# Reshaping a minibinder for a Serratia tail fiber assembly protein

The surface this binder covers on the Serratia tail fiber assembly protein centres on an exposed strand, with hydrophobic side chains on one side and polar and charged groups nearby. A 68-residue minibinder lays its third strand along it. All structures and effects on binding here come from computer predictions, not measurements.

Target: MMEYKEVKKCRTTNIESYIDCDVIFPSISDEPFSFTAMPNDSTEHGREIFEKARAGEFGNVIISKGESGYVWDGNAYIKSEVDVEAIQTEETKRYLLNEASIKISILSDAVDMGIATESERVSLIEWRKYRVLVNRMDGNNKDDWPKKPAS

Starting binder: MDAAEAVRRVERLVSRSRPRSSAARRALRKLRQVASAATSLVLESSYAVLYFPGGDPIRFSLREVLRR

Predicted structure:
Amino acid sequence: MMEYKEVKKCRTTNIESYIDCDVIFPSISDEPFSFTAMPNDSTEHGREIFEKARAGEFGNVIISKGESGYVWDGNAYIKSEVDVEAIQTEETKRYLLNEASIKISILSDAVDMGIATESERVSLIEWRKYRVLVNRMDGNNKDDWPKKPAS
Amino acid sequence: MDAAEAVRRVERLVSRSRPRSSAARRALRKLRQVASAATSLVLESSYAVLYFPGGDPIRFSLREVLRR
Repeated sequence: MMEYKEVKKCRTTNIESYIDCDVIFPSISDEPFSFTAMPNDSTEHGREIFEKARAGEFGNVIISKGESGYVWDGNAYIKSEVDVEAIQTEETKRYLLNEASIKISILSDAVDMGIATESERVSLIEWRKYRVLVNRMDGNNKDDWPKKPAS
Repeated sequence: MDAAEAVRRVERLVSRSRPRSSAARRALRKLRQVASAATSLVLESSYAVLYFPGGDPIRFSLREVLRR
């Protein structure tokens, strides 16, 4: 079991799913960092920290007033004025569009030069469809990203 | 994922979402410090799993970094 100490400031937005705590793992650092404890963690230290934190052994668990729109500032949950999920969705979208554009560029070159295989011709169509669908994504459907082509 | 590459990706996300947050910068600095000892890092939506030579993995919360 990984040794840990000084578990403090246990906090969560959903106590059934996880508890974040400031924890020191001496084998890694003498300073605390934000550790995520979960109930079915594959590690013994993770399961133990979760169970003890939930039971109040490290002090009261600070619970956010809402699951979204609150951020931990080091001492309390505060209301966030910036929509981080929308920003993260835009970042993911830009990454996927760039990846697709690179794939399309290479496949398109093969077609244009008359050396594309039938598999490559099909792949080009699939990547072009994929890129269109990714481009249409907005923040409202972040969990429903189009499926990436196999090749 | 290579731990250094994963950290750079997180840093890029923070610079766009929380460019003036000192708390995010402190959390990023801590992630970088811990990840320097890691062999690999797997990014999840709300935490990173860091793998170490000969040790158990550690779940580092990204919620303070990425405001999740």

Each variant is built on the running best and compared with it, beginning with the starting binder.

## R16E+P57E+I58V

What do two glutamates and a smaller hydrophobe do?

Prediction: The changes are tolerated, and the running best stays. Binder E16 loses arginine's like-charge encounter with target R94. E57 gains a hydrogen bond to target S42 but sits near the negative D41. V58 lets go of target H45 while keeping the hydrophobic patch of M2, F25, I28, F33 and F35. Gains and losses may cancel.

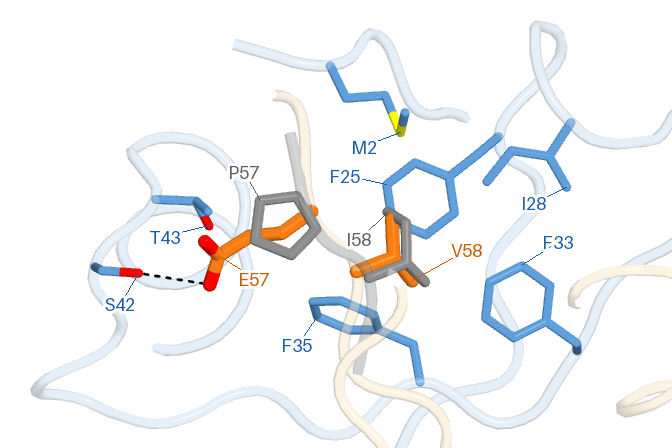
I58V and P57E near target F33, F35 and S42, with old side chains gray, new ones orange and target residues blue. Here and below, any dashes link polar atoms that lie close in one sampled model; some don't hold up in repeat predictions, and the text doesn't count them.

## R18W+I58V+S61Q

How does the same valine fare with different partners?

Prediction: This variant is expected to be a far weaker binder, with no reliable placement on the target. Since I58V was tolerated before, suspicion falls on the others. Binder R18 has no steady contact to lose, whereas S61 hydrogen-bonds to target D20 and S34, where glutamine may be too long.

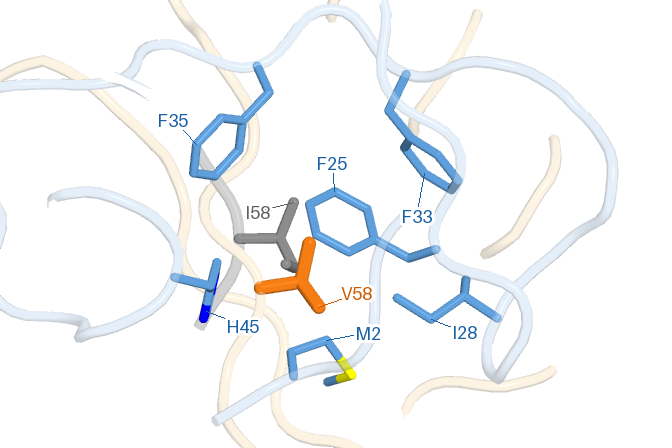
I58V among target F25, I28, F33 and F35.

## Y47M+R63L+R67I

What happens when three side chains turn aliphatic?

Prediction: The set is severely damaging, leaving the binding mode uncertain. Binder R63 normally forms a salt bridge with target D20 and a hydrogen bond with T36; leucine can supply neither. Binder Y47 against target T36 and M38, and R67 against V82, also change, so the blame cannot be assigned.

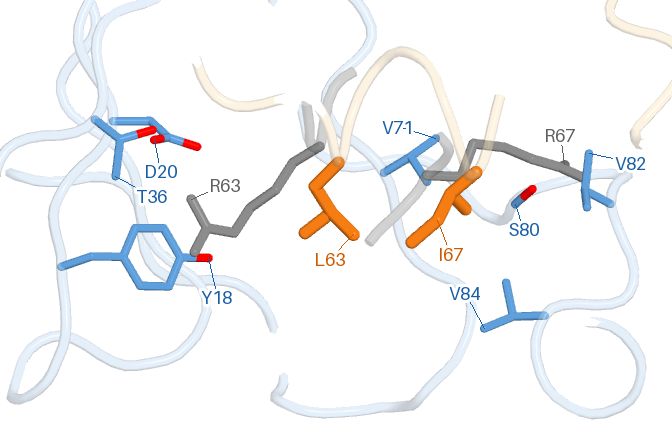
R67I and R63L with target D20, T36 and V82.

## V34S+D56R+I58A

What about two smaller residues and a charge reversal?

Prediction: A much weaker binder is expected, and no convincing complex emerges. Binder V34 and I58 both cover target I28 and F33, so serine and alanine probably leave that patch underfilled. Binder D56 only grazes the target beforehand.

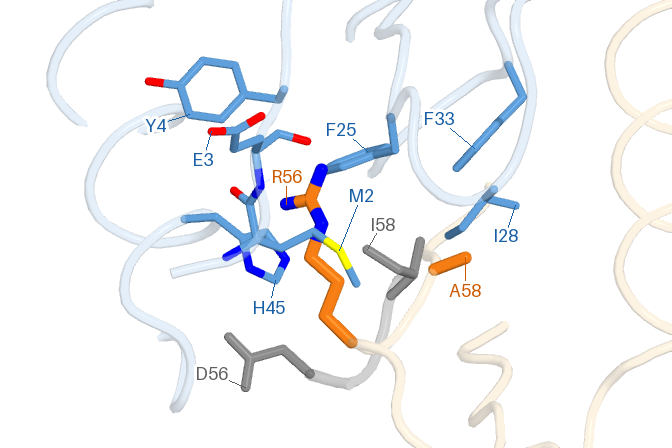
I58A and D56R laid onto the earlier pose, near target M2, I28 and F33.

## Y47I+F52L+R63Q

How do aliphatic residues and an amide compare with two rings and an arginine?

Prediction: They are highly damaging together, with no dependable pose. Binder Y47 and F52 give up the rings that lie against target M38 and I28, respectively. Glutamine can hydrogen-bond, but cannot replace R63's charge opposite target D20.

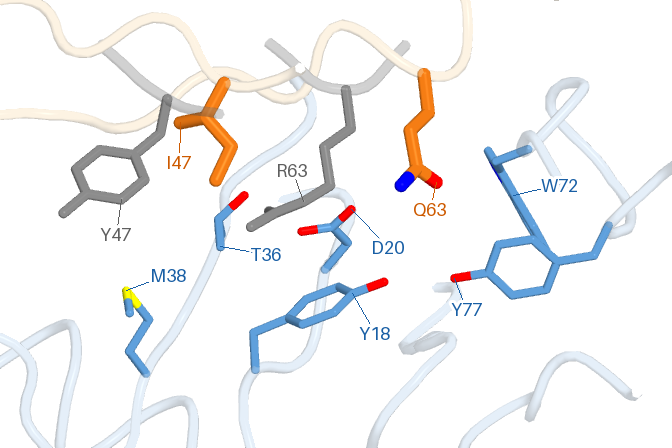
R63Q and Y47I near target D20, T36 and M38.

## K30D+S61K+R67K

What follows from rearranging charges?

Prediction: The variant should be a far weaker binder; its position is unresolved. Aspartate lacks the long stem that binder K30 rests on target F33, and lysine may crowd S61's place beside target D20 and S34. R67K keeps the charge near target V82.

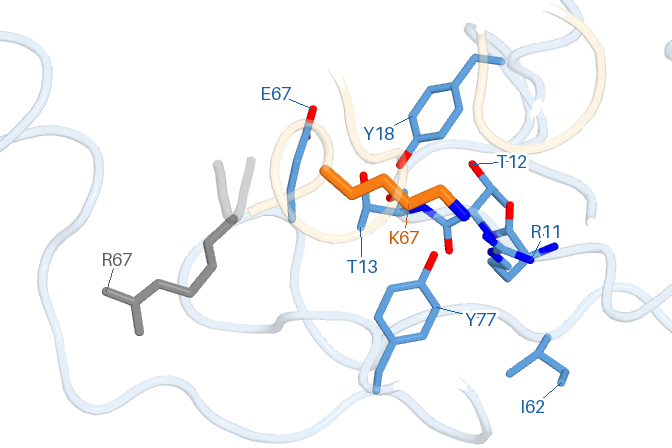
R67K laid onto the earlier pose, with target R11, Y18 and E67.

## R59N

What does asparagine do in place of this arginine?

Prediction: R59N is tolerated, with no real gain, and is not kept. Binder N59 retains the backbone pairing with target T36, loses M38 and touches F35. A hydrogen bond to target D41 replaces the salt bridge, suggesting that positive charge is optional here.

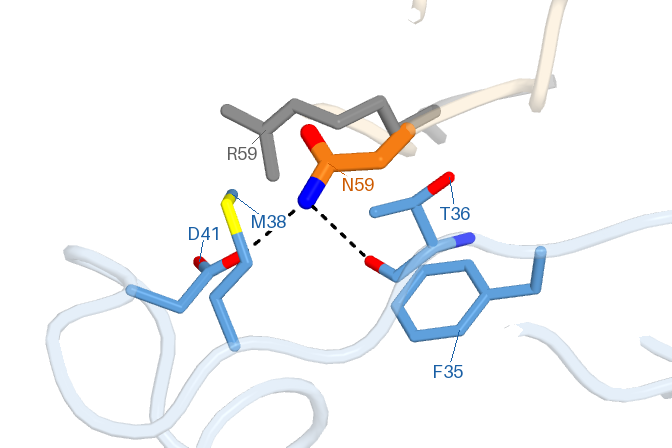
R59N with target F35, T36, M38 and D41.

## K30R+R59H+E64R

And histidine there, with new arginines elsewhere?

Prediction: This combination is strongly damaging, and the pose shifts. Binder R30 gains a salt bridge to target E31, but H59 loses D41. Binder E64's salt bridge with target R11 becomes a like-charge encounter, and its W72 contacts vanish, plausibly a major cost.

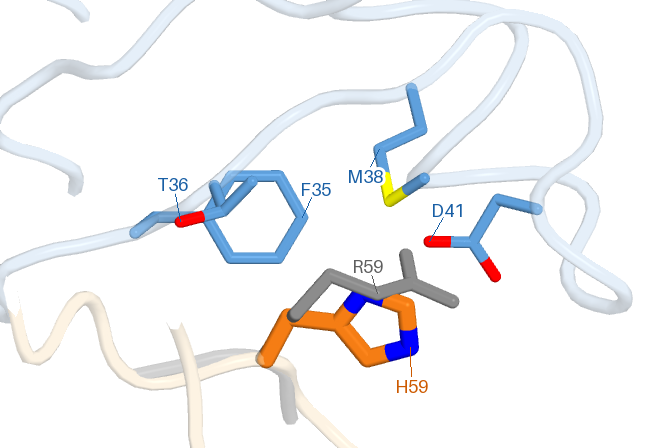
R59H near target T36 and D41, with the old binder laid onto the new pose.

## R16N+D56I+F60T

How does this mixed set fare?

Prediction: Expect a much weaker binder, without a trustworthy pose. Binder R16 faces the like-charged target R94, and D56 makes only glancing contact. Removing binder F60's ring from target F33 seems the likeliest cause, though it is not tested alone.

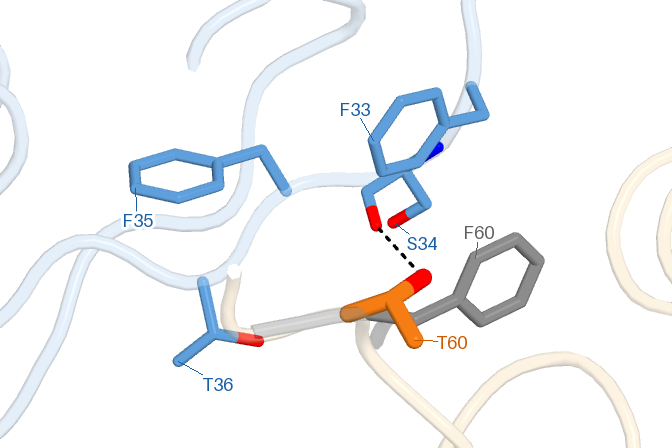
F60T beside target F33 and S34.

## I58L+R59E+R67G

What do leucine, glutamate and glycine bring?

Prediction: Their joint effect is very damaging, and the binder finds no clear position. Binder E59 would face the like-charged target D41. Leucine branches differently from I58 and may fit the hydrophobic patch poorly, while glycine removes the side chain touching target V82.

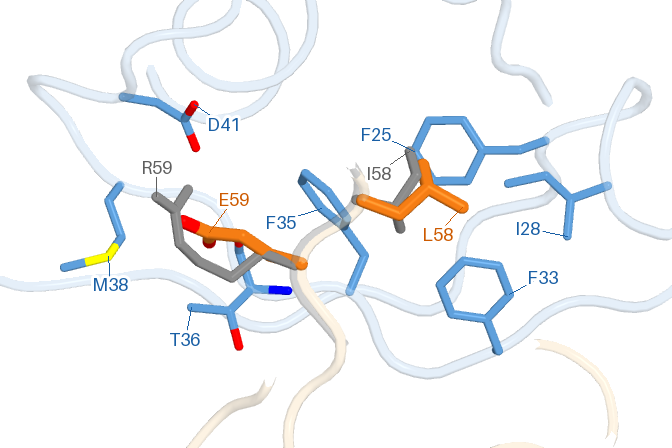
I58L and R59E laid onto the earlier pose, near target F33, F35 and D41.

## A23V+P57E+I58V

What happens when P57E+I58V is joined by A23V?

Prediction: The variant is expected to be a stronger binder and becomes the running best. The pose shifts, and binder V23 rests against target D73, which alanine only brushed. E57 again bonds to target S42, V58 keeps the hydrophobic patch, and binder R16 leaves target R94. The earlier, neutral result with R16E hints that V23 helps, without isolating it.

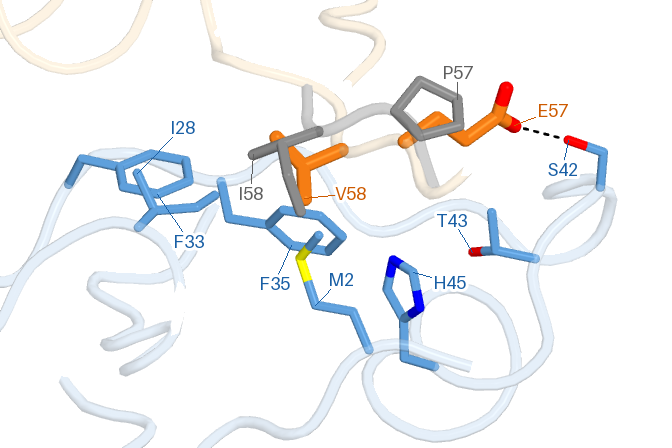
I58V and P57E with target F33, F35, S42 and T43.

## R18M+R20I+S61A

What if three polar side chains become nonpolar?

Prediction: The changes are damaging. Binder M18 loses only a faint touch on target V71, but I20 forfeits a salt bridge to E91. A61 preserves backbone pairing with target S34 yet cannot hydrogen-bond to D20. These polar losses probably explain the decline.

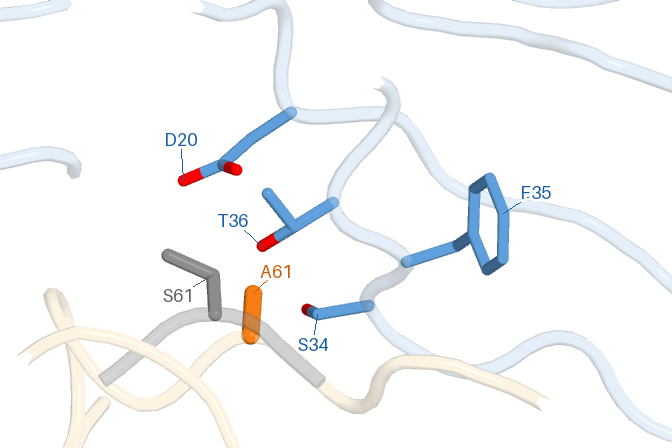
S61A beside target D20 and S34.

## S22V+V34E+V58S

How does moving valines around the binder play out?

Prediction: A far weaker binder is expected, with no credible docking. Binder S22 has no steady contact, but V34 and V58 both meet target I28 and F33. A charge and a hydroxyl probably suit that greasy surface poorly.

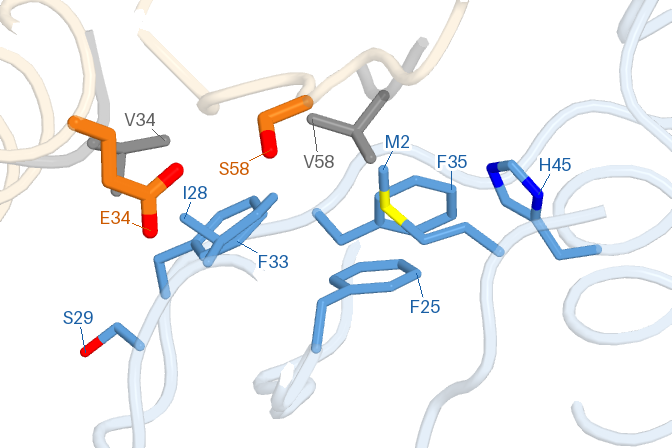
V58S and V34E laid onto the earlier pose, near target F25, I28 and F33.

## R20F+V58Y+F60Y

What do three aromatic substitutions do?

Prediction: They are heavily damaging and shift the pose. Binder F20 loses the salt bridge to target E91, while Y60 still touches F33. Y58 hydrogen-bonds to the target backbone at F33 and S34, but binder S61 loses its pairing with S34. The extra bulk may displace the strand.

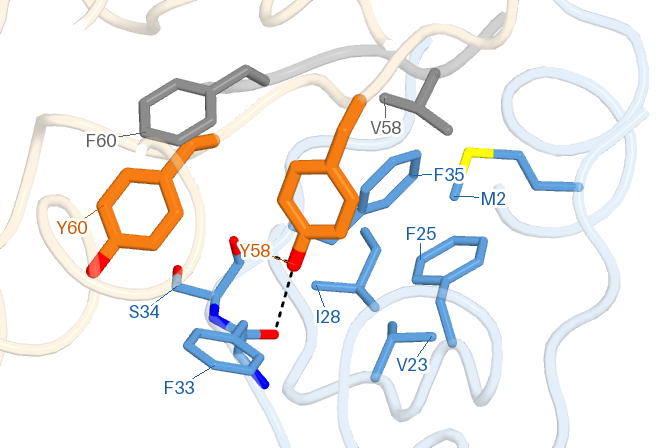
V58Y and F60Y near target F25, F33 and S34.

## L13Q+A37R+R67P

What comes of adding glutamine, arginine and proline?

Prediction: The set is advantageous and joins the running best. Binder R37 reaches target I28, touching it and hydrogen-bonding to its backbone, where alanine had no steady contact. That is a plausible source of the gain, though not isolated. Neither Q13 nor P67 holds the target steadily, and their predecessors contribute little contact by now.

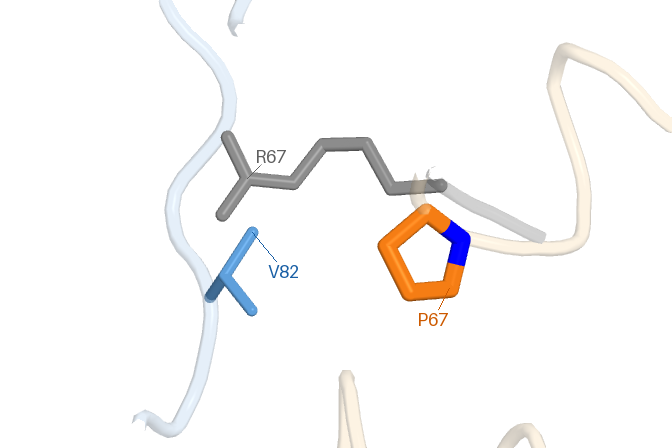
R67P near target V82, with the old binder laid onto the new pose.

## P19N

What does exchanging a loop proline for asparagine do?

Prediction: P19N is expected to make a stronger binder and is carried forward. Binder P19 only skims target D83, whereas N19 settles against V82. Binder S17 gains target I87, and R68 bonds to target S68 through the backbone, although R16 again approaches R94. A freer loop may allow this fit.

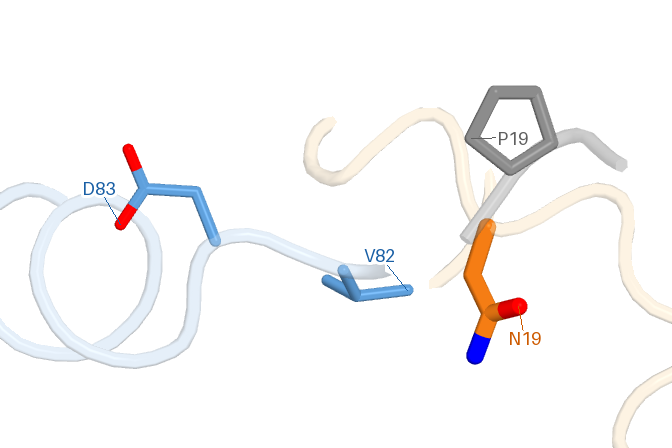
P19N with target V82 and D83.

## K30F+D56E+E64F

How do phenylalanines and a longer acid compare?

Prediction: The variant is likely a much weaker binder, in a shifted pose. Binder F30 keeps target F33 but loses the E31 salt bridge, and E56 still touches M2. F64 abandons target R11 and S34 and scarcely reaches W72. Both rings apparently repay too little for the lost charge pairs.

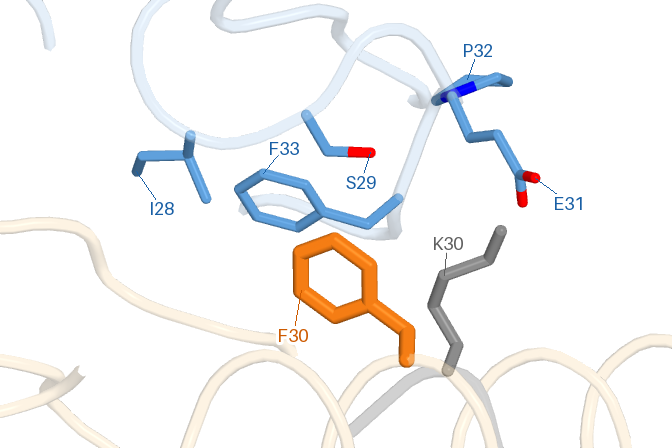
K30F near target S29, E31 and F33.

## F52L+E57D+R59F

What about two shorter residues and a new ring?

Prediction: This is severely damaging, and no pose is well supported. Binder F52 loses the ring that meets target I28, aspartate may miss E57's hydrogen bond to target S42, and F59 offers target D41 no polar partner.

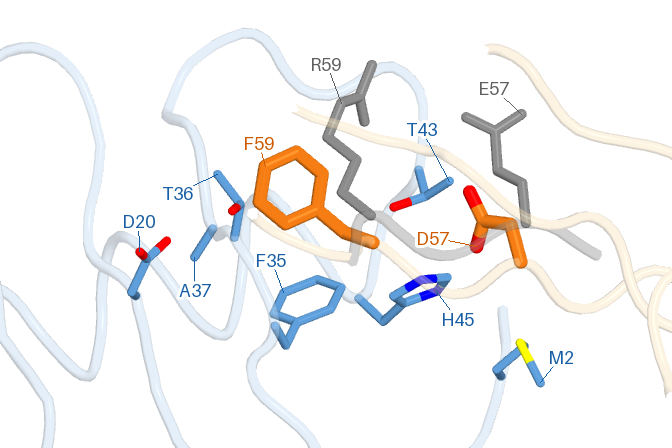
R59F and E57D laid onto the earlier pose, near target T36, T43 and H45.

## What the target asks of a binder

The overall best carries L13Q+P19N+A23V+A37R+P57E+I58V+R67P. It has a confidently modelled interface and is expected to be a far stronger binder than the start.

Final binder: MDAAEAVRRVERQVSRSRNRSSVARRALRKLRQVASRATSLVLESSYAVLYFPGGDEVRFSLREVLPR

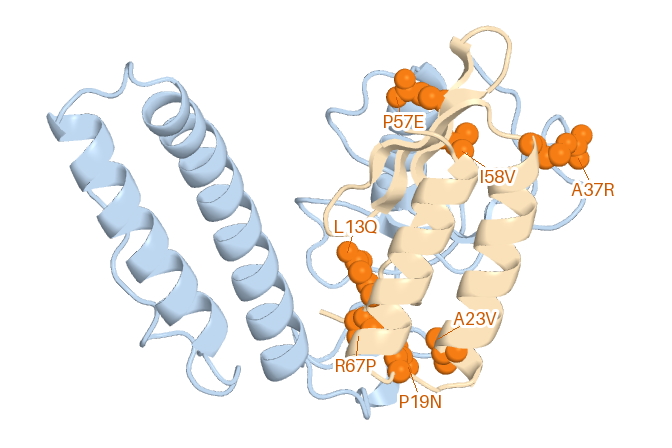
The final complex, with the target pale blue, the binder pale orange and changed side chains as orange spheres.

The predictions favor a binder strand whose positions 59 and 61 pair with the target backbone at T36 and S34. Over the target's hydrophobic patch, they favor valine or isoleucine at binder 58, supported by V34, F52 and F60.

Around this core, they favor polar partners: arginine or asparagine at binder 59 for target D41, binder S61 and R63 for target D20, and binder E64 for target R11. At the rim, binder N19 helps on its own, while V23, R37 and E57 belong to favored combinations.

The predictions discourage shrinking, charging or overfilling the hydrophobic core, and removing or reversing charges without supplying another polar contact. Most of these warnings come from combined changes, so they apply more firmly to the pattern than to any single residue.